The starting design is an antibody Fv, modelled against a DUF1844 domain-containing protein from a Candidatus Bathyarchaeota archaeon.

Target: MSDPSGQPVELLQLDIEEILQFFISVTSTKSVLYLGANLTADQEPNKDLEKARISIDTTRMLVETLKPLISKEEAKQLNEVVSNLQLAYVKEAD

Starting design: VH: QVQLQQWGAGLLKPSETLSLTCGVYGESFRGSRWSWVRQPPGKRLEWIGEIYHNGRTNYHPSLKSRVTISLDMSKNQFSLNLTSVTAADTAVYFCARLAVRNFFTLDPWGQGTLVTVSS VL: DIQMTQSPSFVSASVGDRVTITCRASQGINIFLAWYQQKPGKAPKLVIYATAMLHSGVPSRFSGSGSGTEFTLTISSLQPEDFATYYCQHYNGYPSFGQGTKLEIK

In silico complex, binder last:
Amino acid sequence: MSDPSGQPVELLQLDIEEILQFFISVTSTKSVLYLGANLTADQEPNKDLEKARISIDTTRMLVETLKPLISKEEAKQLNEVVSNLQLAYVKEAD
Amino acid sequence: QVQLQQWGAGLLKPSETLSLTCGVYGESFRGSRWSWVRQPPGKRLEWIGEIYHNGRTNYHPSLKSRVTISLDMSKNQFSLNLTSVTAADTAVYFCARLAVRNFFTLDPWGQGTLVTVSS
Amino acid sequence: DIQMTQSPSFVSASVGDRVTITCRASQGINIFLAWYQQKPGKAPKLVIYATAMLHSGVPSRFSGSGSGTEFTLTISSLQPEDFATYYCQHYNGYPSFGQGTKLEIK
Repeated sequence: MSDPSGQPVELLQLDIEEILQFFISVTSTKSVLYLGANLTADQEPNKDLEKARISIDTTRMLVETLKPLISKEEAKQLNEVVSNLQLAYVKEAD
Repeated sequence: QVQLQQWGAGLLKPSETLSLTCGVYGESFRGSRWSWVRQPPGKRLEWIGEIYHNGRTNYHPSLKSRVTISLDMSKNQFSLNLTSVTAADTAVYFCARLAVRNFFTLDPWGQGTLVTVSS
Repeated sequence: DIQMTQSPSFVSASVGDRVTITCRASQGINIFLAWYQQKPGKAPKLVIYATAMLHSGVPSRFSGSGSGTEFTLTISSLQPEDFATYYCQHYNGYPSFGQGTKLEIK
């Protein structure tokens, strides 16, 4: 075998709170990209409002699931992330 | 915003115990991992270990026998003890939050404490 | 363990220059690479996470790219405040850092 790592995906070793936080990060990042943001100078825009809506809605559901498991301050910050994504969606859809 | 501020003695003799404390402001411990990292003069950053809100710890294998990280929930503080110090333990020590949301990165950091172990 | 090697170790550059710093992993790390900026006497600051994601408040002249084993940080037009040491970091159970790249004014 040329790859001795064979390690299982690190995500399966996380507690559920950490898995939820990771997925929130993934879906919120995809939301920004689907709203047309460029993260690097050489990246082409990938605007797709249907996928933006899906990823934003998914982010909201993940945040709602995570909130009882985290501090009130972190919950407030995540609610603001979702609200900002929703506002950005409305601006791009109009 | 989460802020970290750290304190502790910065000058030690060989064989003493390094003891540092990090205060966490604007957030409780739940939902994050709380870390200590050090940087010897002119060298790379070296992760020491971490503690969860439930008291679970993980330590770098090279330091595990000498390191204790602990949590004081009532004061919203976590601390580092490193026993039997030598000159090789001279470094700037930082506390930091491991942010899973930023894909397992350290953010924010404390201001740093230079710890010098005399020869 | 995964070894992170940064190149170059040292960059001498002028304000306005475009600078690229490279981080190479000894085995694949997918997109889980971050970049930190550290000035003398200060804590590191997160610049980029997940290879290409700008951390909040980081100027758009910073960009990142790569995947697998080779990653770059690019500063498109250097400013005086960008002269610092830059570290890459990966995660495989705990944070592990490259040896750093010092960016100095020419």

Numbering runs sequentially along each chain. Every structure and binding effect here is computed, not measured.

The heavy chain lays CDR-H3 against a target helix, with V100, R101, F103 and F104 gathered around the target's Q21, F22 and S25. In CDR-H1, the G31 backbone hydrogen-bonds to target Q21, R33 forms a salt bridge with target E18, and E27 sits near the like-charged target E74.

## Heavy-chain 100, light-chain 52

Relative to the starting baseline, heavy-chain V100D with light-chain A52V weakens the predicted association. V100 packs against target E18, Q21 and F22, while A52 grazes target L39. The mutant has no reliable pose, but an aspartate beside E18 could bring repulsion.

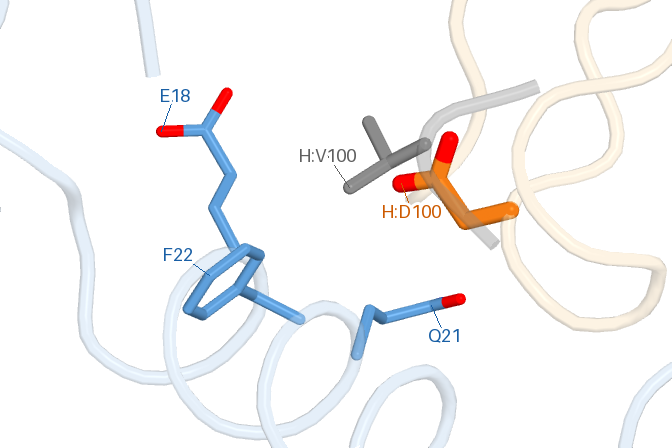
Heavy-chain V100D beside target E18, Q21 and F22, with the old side chain gray, the new one orange and target residues blue. These views use one predicted model apiece and draw its polar contacts as dashes; the text goes by what most predictions agree on, which may be fewer bonds.

## Heavy-chain 100 and 101

Heavy-chain V100N/R101L pushes predicted binding downward. R101 rests against target Q21 and L78, but the replacements cannot be placed with confidence. Asparagine is uncharged, so the two polar substitutions at 100 may share a simpler problem: losing valine's nonpolar surface.

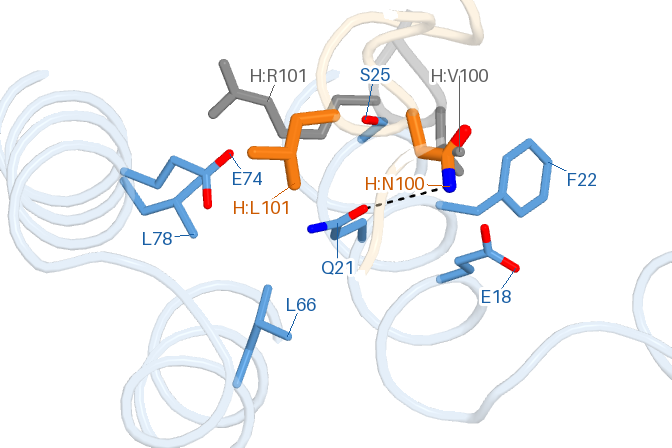
Heavy-chain V100N/R101L among target residues including E18, Q21, F22 and L78.

## Heavy-chain 101, light-chain 53

On this prediction, heavy-chain R101L with light-chain M53I would make binding stronger. The pose shifts, and leucine adds packing on target I24 while keeping Q21, L78 and the backbone hydrogen bond to S25. In CDR-L2, M53 brushes target T29, whereas I53 packs on target L39. Both plausibly improve hydrophobic fit, and both enter the baseline. This also casts suspicion on V100N in the previous mutant.

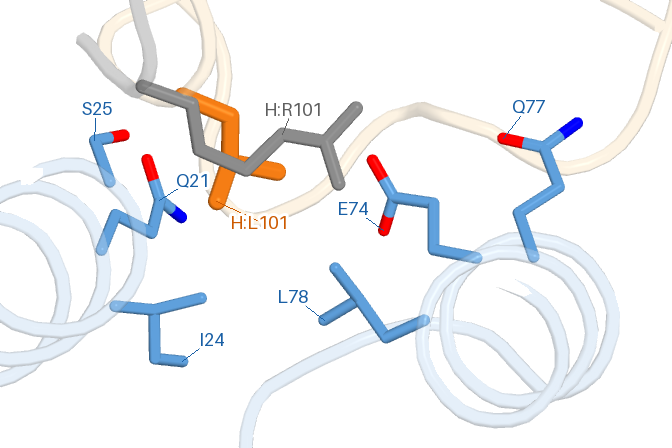
Heavy-chain R101L near target Q21, I24, S25 and L78.

## Heavy-chain 30 and 101

The computed effect of heavy-chain R30H/L101N on binding is a large reduction. R30 packs on target I70 in the baseline, and the mutant's placement is uncertain. Polar asparagine probably suits target I24 and L78 poorly, though histidine may share the blame.

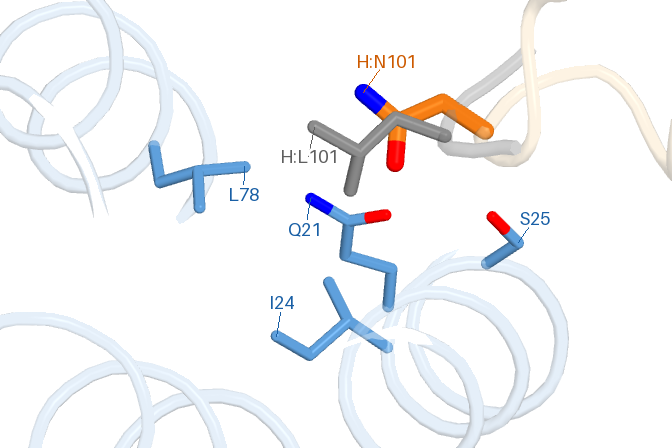
Heavy-chain L101N near target Q21, I24, S25 and L78.

## Heavy-chain 33 and 101

Introduce heavy-chain R33S/L101I and what you get is a steep decline in predicted binding. No dependable pose emerges. Serine cannot make R33's salt bridge with target E18, and isoleucine, branching closer to the backbone, may fit differently from leucine. Either could be responsible.

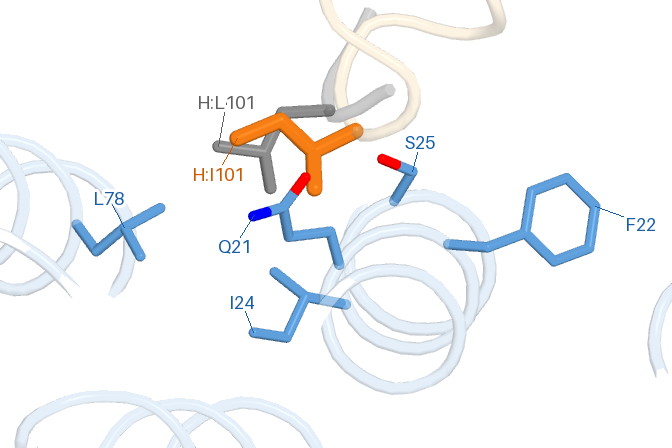
Heavy-chain L101I laid onto the baseline's pose, near target Q21, I24 and L78.

## Heavy-chain 58, light-chain 94

Against the baseline, heavy-chain N58S with light-chain Y94D greatly weakens the modelled association. Neither original residue touches the target consistently, and the mutant's pose is unresolved, so contacts do not explain the loss.

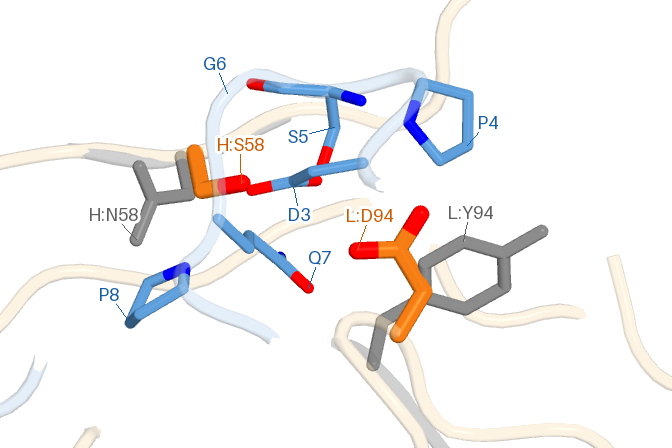
Heavy-chain N58S and light-chain Y94D laid onto the baseline's pose, with target D3 through P8.

## Heavy-chain 27 and 103

Heavy-chain E27Q/F103Y moves predicted binding upward. The pose shifts. E27 only skims target S71 and E73, but neutral glutamine packs against and hydrogen-bonds to target E74, which also gains a bond from heavy-chain S32. At 103, tyrosine keeps the ring's packing on target F22 and S25, loses that on V26, and adds hydrogen bonds to T29 and the S25 backbone. Charge relief and the new hydroxyl may both help, and the pair is carried forward.

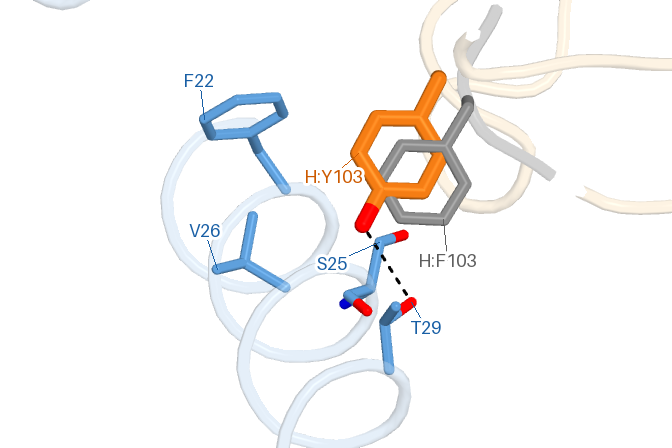
Heavy-chain F103Y against target F22, S25, V26 and T29.

## Heavy-chain 56 and 103

By this calculation, heavy-chain R56K/Y103N would make binding much weaker. In CDR-H2, R56's salt bridge with target D15 gives way to a glancing contact with target Q13. N103 hydrogen-bonds to target S25 but loses F22 and T29. As the pose moves, heavy-chain F104 leaves target L14, and other light-chain residues replace I53 at target L39. Losing the ring is a plausible cause.

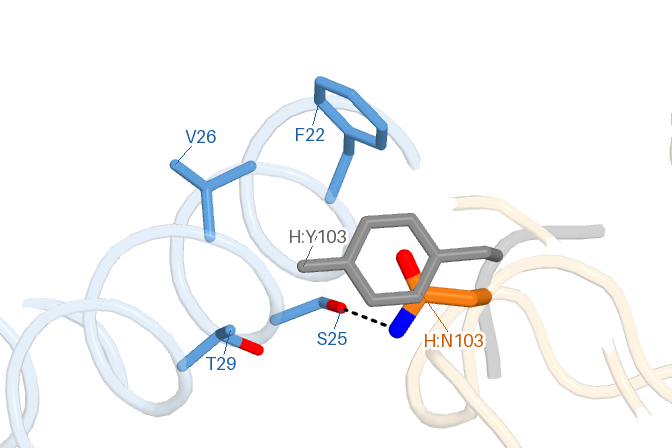
Heavy-chain Y103N beside target F22, S25, V26 and T29.

## Heavy-chain 28 and 101

The predicted effect of heavy-chain S28K/L101R is a reduction in binding. S28 grazes target S71, while lysine finds no lasting partner. Restoring arginine at 101 gives up target I24, consistent with leucine fitting better. The pose also changes: heavy-chain R30 trades target L69 for a salt bridge with E17, and heavy-chain S32 loses target E74.

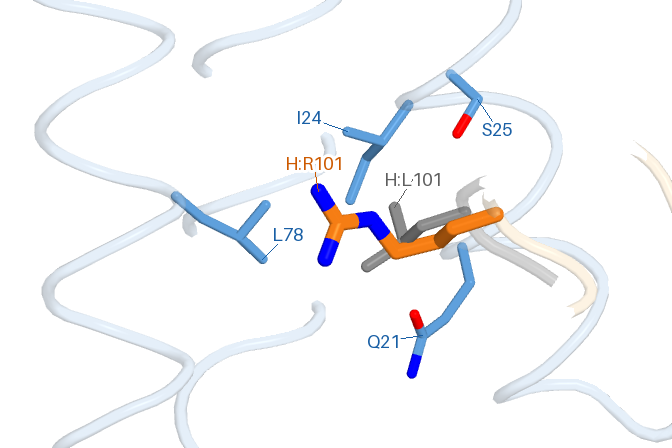
Heavy-chain L101R near target Q21, I24, S25 and L78.

## Heavy-chain 56 and 102, light-chain 94

Introduce heavy-chain R56K/N102L with light-chain Y94H and predicted binding improves. The mutated sites explain little: K56 loses the bridge to target D15, L102 skims target S25 just as asparagine does, and H94 comes lightly into contact with target G6.

The gains appear elsewhere. Heavy-chain R30 makes a backbone hydrogen bond with target S71, and light-chain Y91 and N92 pack on target V9 and G6 respectively, although light-chain I53 leaves target L39. All three mutations join the baseline. The D15 bridge looks dispensable, which points toward Y103N in the earlier R56K mutant.

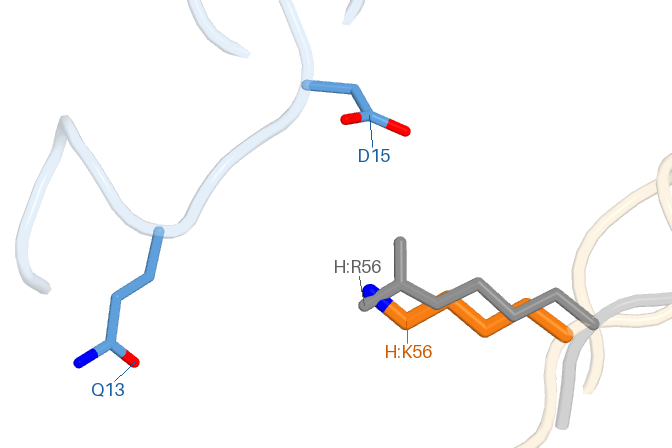
Heavy-chain R56K with target Q13 and D15.

## Heavy-chain 31 and 32

Compared with the baseline, heavy-chain G31R/S32N weakens the computed association. G31's backbone bond to target Q21 disappears, and N32 merely brushes target E74, where serine hydrogen-bonds. R31 gains a salt bridge with target E17 and engages L69, but heavy-chain R30 loses target L69 and I70. The new arginine seems to displace its neighbour.

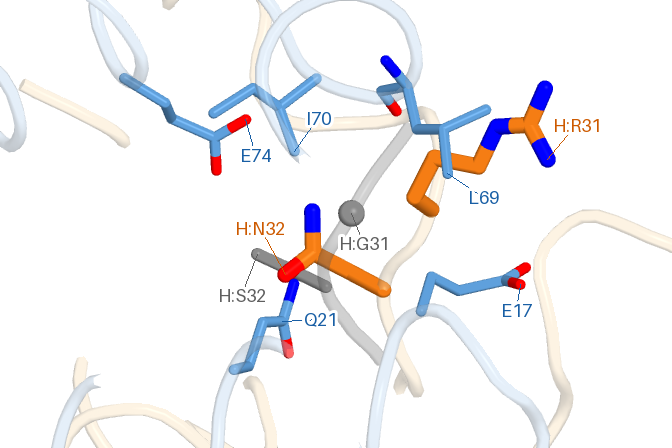
Heavy-chain G31R/S32N with target E17, Q21, L69, I70 and E74.

## Heavy-chain 30, light-chain 93

Basically, heavy-chain R30E with light-chain G93S leaves predicted binding about where it is. E30 keeps target I70 but drops L69 and S71. S93 grazes target P8, and light-chain 92 and 93 both lose their backbone bonds to target Q7. The contacts do not explain why this costs so little. The baseline stays.

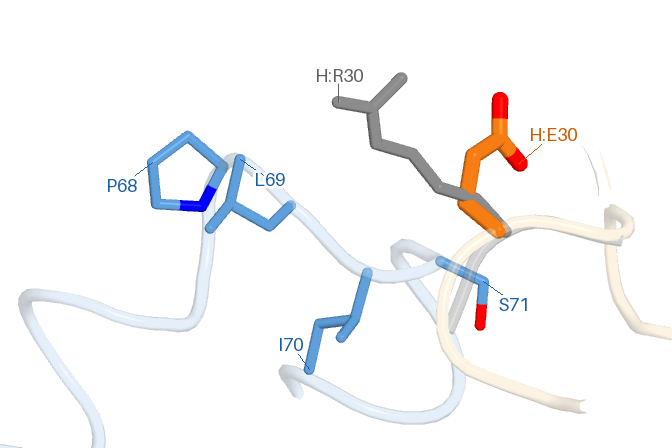
Heavy-chain R30E beside target P68, L69, I70 and S71.

## Heavy-chain 103, light-chain 92

On this prediction, heavy-chain Y103V with light-chain N92L would make binding far weaker. Baseline Y103 packs on target F22, S25 and V26 and hydrogen-bonds to S25 and T29, whereas valine scarcely reaches F22 and S25. L92 packs on target G6 and Q7 but lacks N92's hydrogen bonds to their backbone. A smaller residue at 103 again accompanies a large loss.

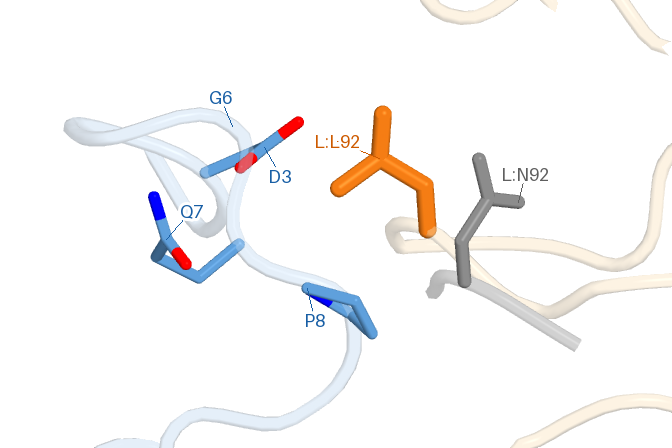
Light-chain N92L near target D3, G6, Q7 and P8.

## Heavy-chain 26 and 32, light-chain 91

Judged against the baseline, heavy-chain G26R/S32I with light-chain Y91R reduces predicted binding. R26, like glycine, hardly meets target E73. I32 cannot make serine's side-chain bond to target E74, and R91 exchanges packing on target V9 for a faint contact with Q7. In the shifted pose, heavy-chain Y52 gains target D15 while heavy-chain R30 loses target I70 and S71, so the cause is hard to assign.

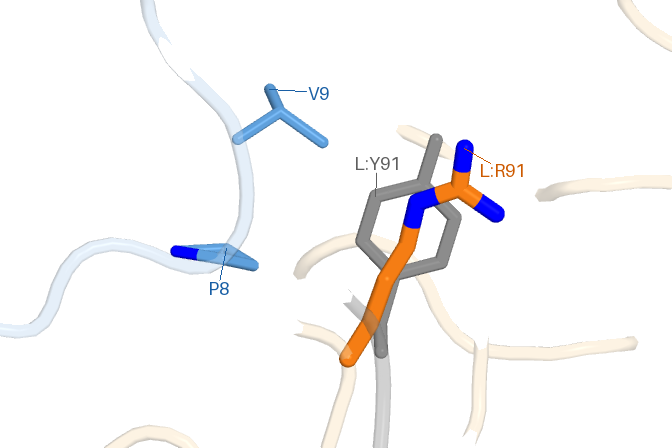
Light-chain Y91R beside target P8 and V9.

## Heavy-chain 104, light-chain 91

Introduce heavy-chain F104I with light-chain Y91H and modelled binding falls sharply. F104 spans target V9, L14 and F22, while isoleucine keeps only F22. H91 leaves target V9 to hydrogen-bond with E10, and heavy-chain Q27 and S32 lose their bonds to target E74. The new polar contact apparently cannot replace the aromatic packing.

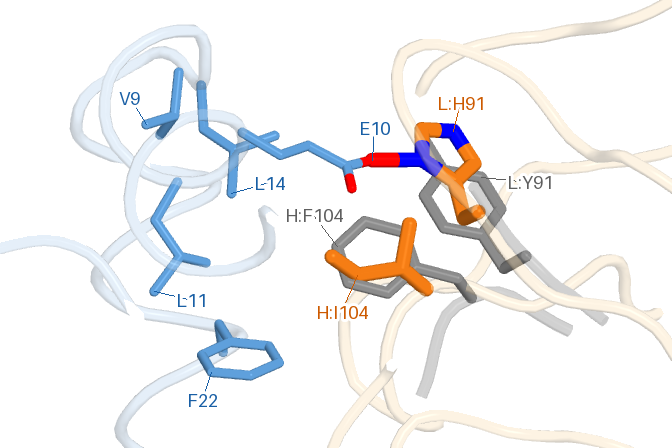
Heavy-chain F104I and light-chain Y91H with target V9, E10, L14 and F22.

## What the target wants

The best design carries heavy-chain E27Q/R56K/R101L/N102L/F103Y and light-chain M53I/Y94H. It is predicted to bind far better than the start, with a confidently modelled interface.

Final design: VH: QVQLQQWGAGLLKPSETLSLTCGVYGQSFRGSRWSWVRQPPGKRLEWIGEIYHNGKTNYHPSLKSRVTISLDMSKNQFSLNLTSVTAADTAVYFCARLAVLLYFTLDPWGQGTLVTVSS VL: DIQMTQSPSFVSASVGDRVTITCRASQGINIFLAWYQQKPGKAPKLVIYATAILHSGVPSRFSGSGSGTEFTLTISSLQPEDFATYYCQHYNGHPSFGQGTKLEIK

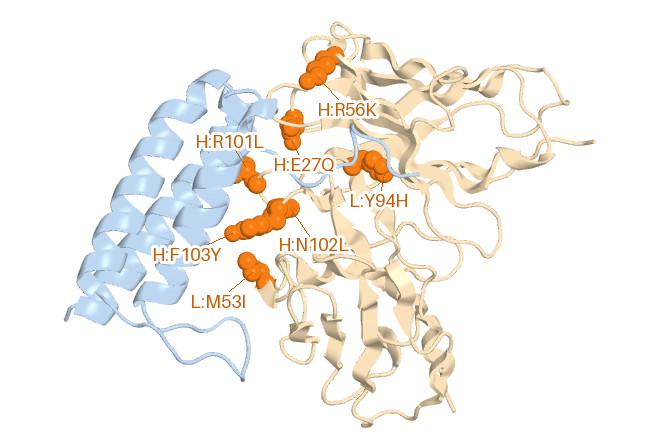
The final complex, with the target pale blue, the binder pale orange and side chains that differ from the start as orange spheres.

Mutations always come in groups here, so individual preferences are inferences. The predictions favor a hydrophobic CDR-H3 around target F22: heavy-chain valine at 100, leucine at 101 reaching target I24 and L78, tyrosine at 103 bonding to target S25 and T29, and phenylalanine at 104 covering target V9 and L14.

Around that core, they favor neutral hydrogen-bond donors at heavy-chain 27 and 32 for target E74, glycine at 31 beside target Q21, and arginine at 33 for target E18. Light-chain Y91 and N92 suit the target's N-terminal loop. They disfavor polar residues at heavy-chain 100, shrinking the aromatics at 103 and 104, and trading established packing and hydrogen bonds for a new salt bridge.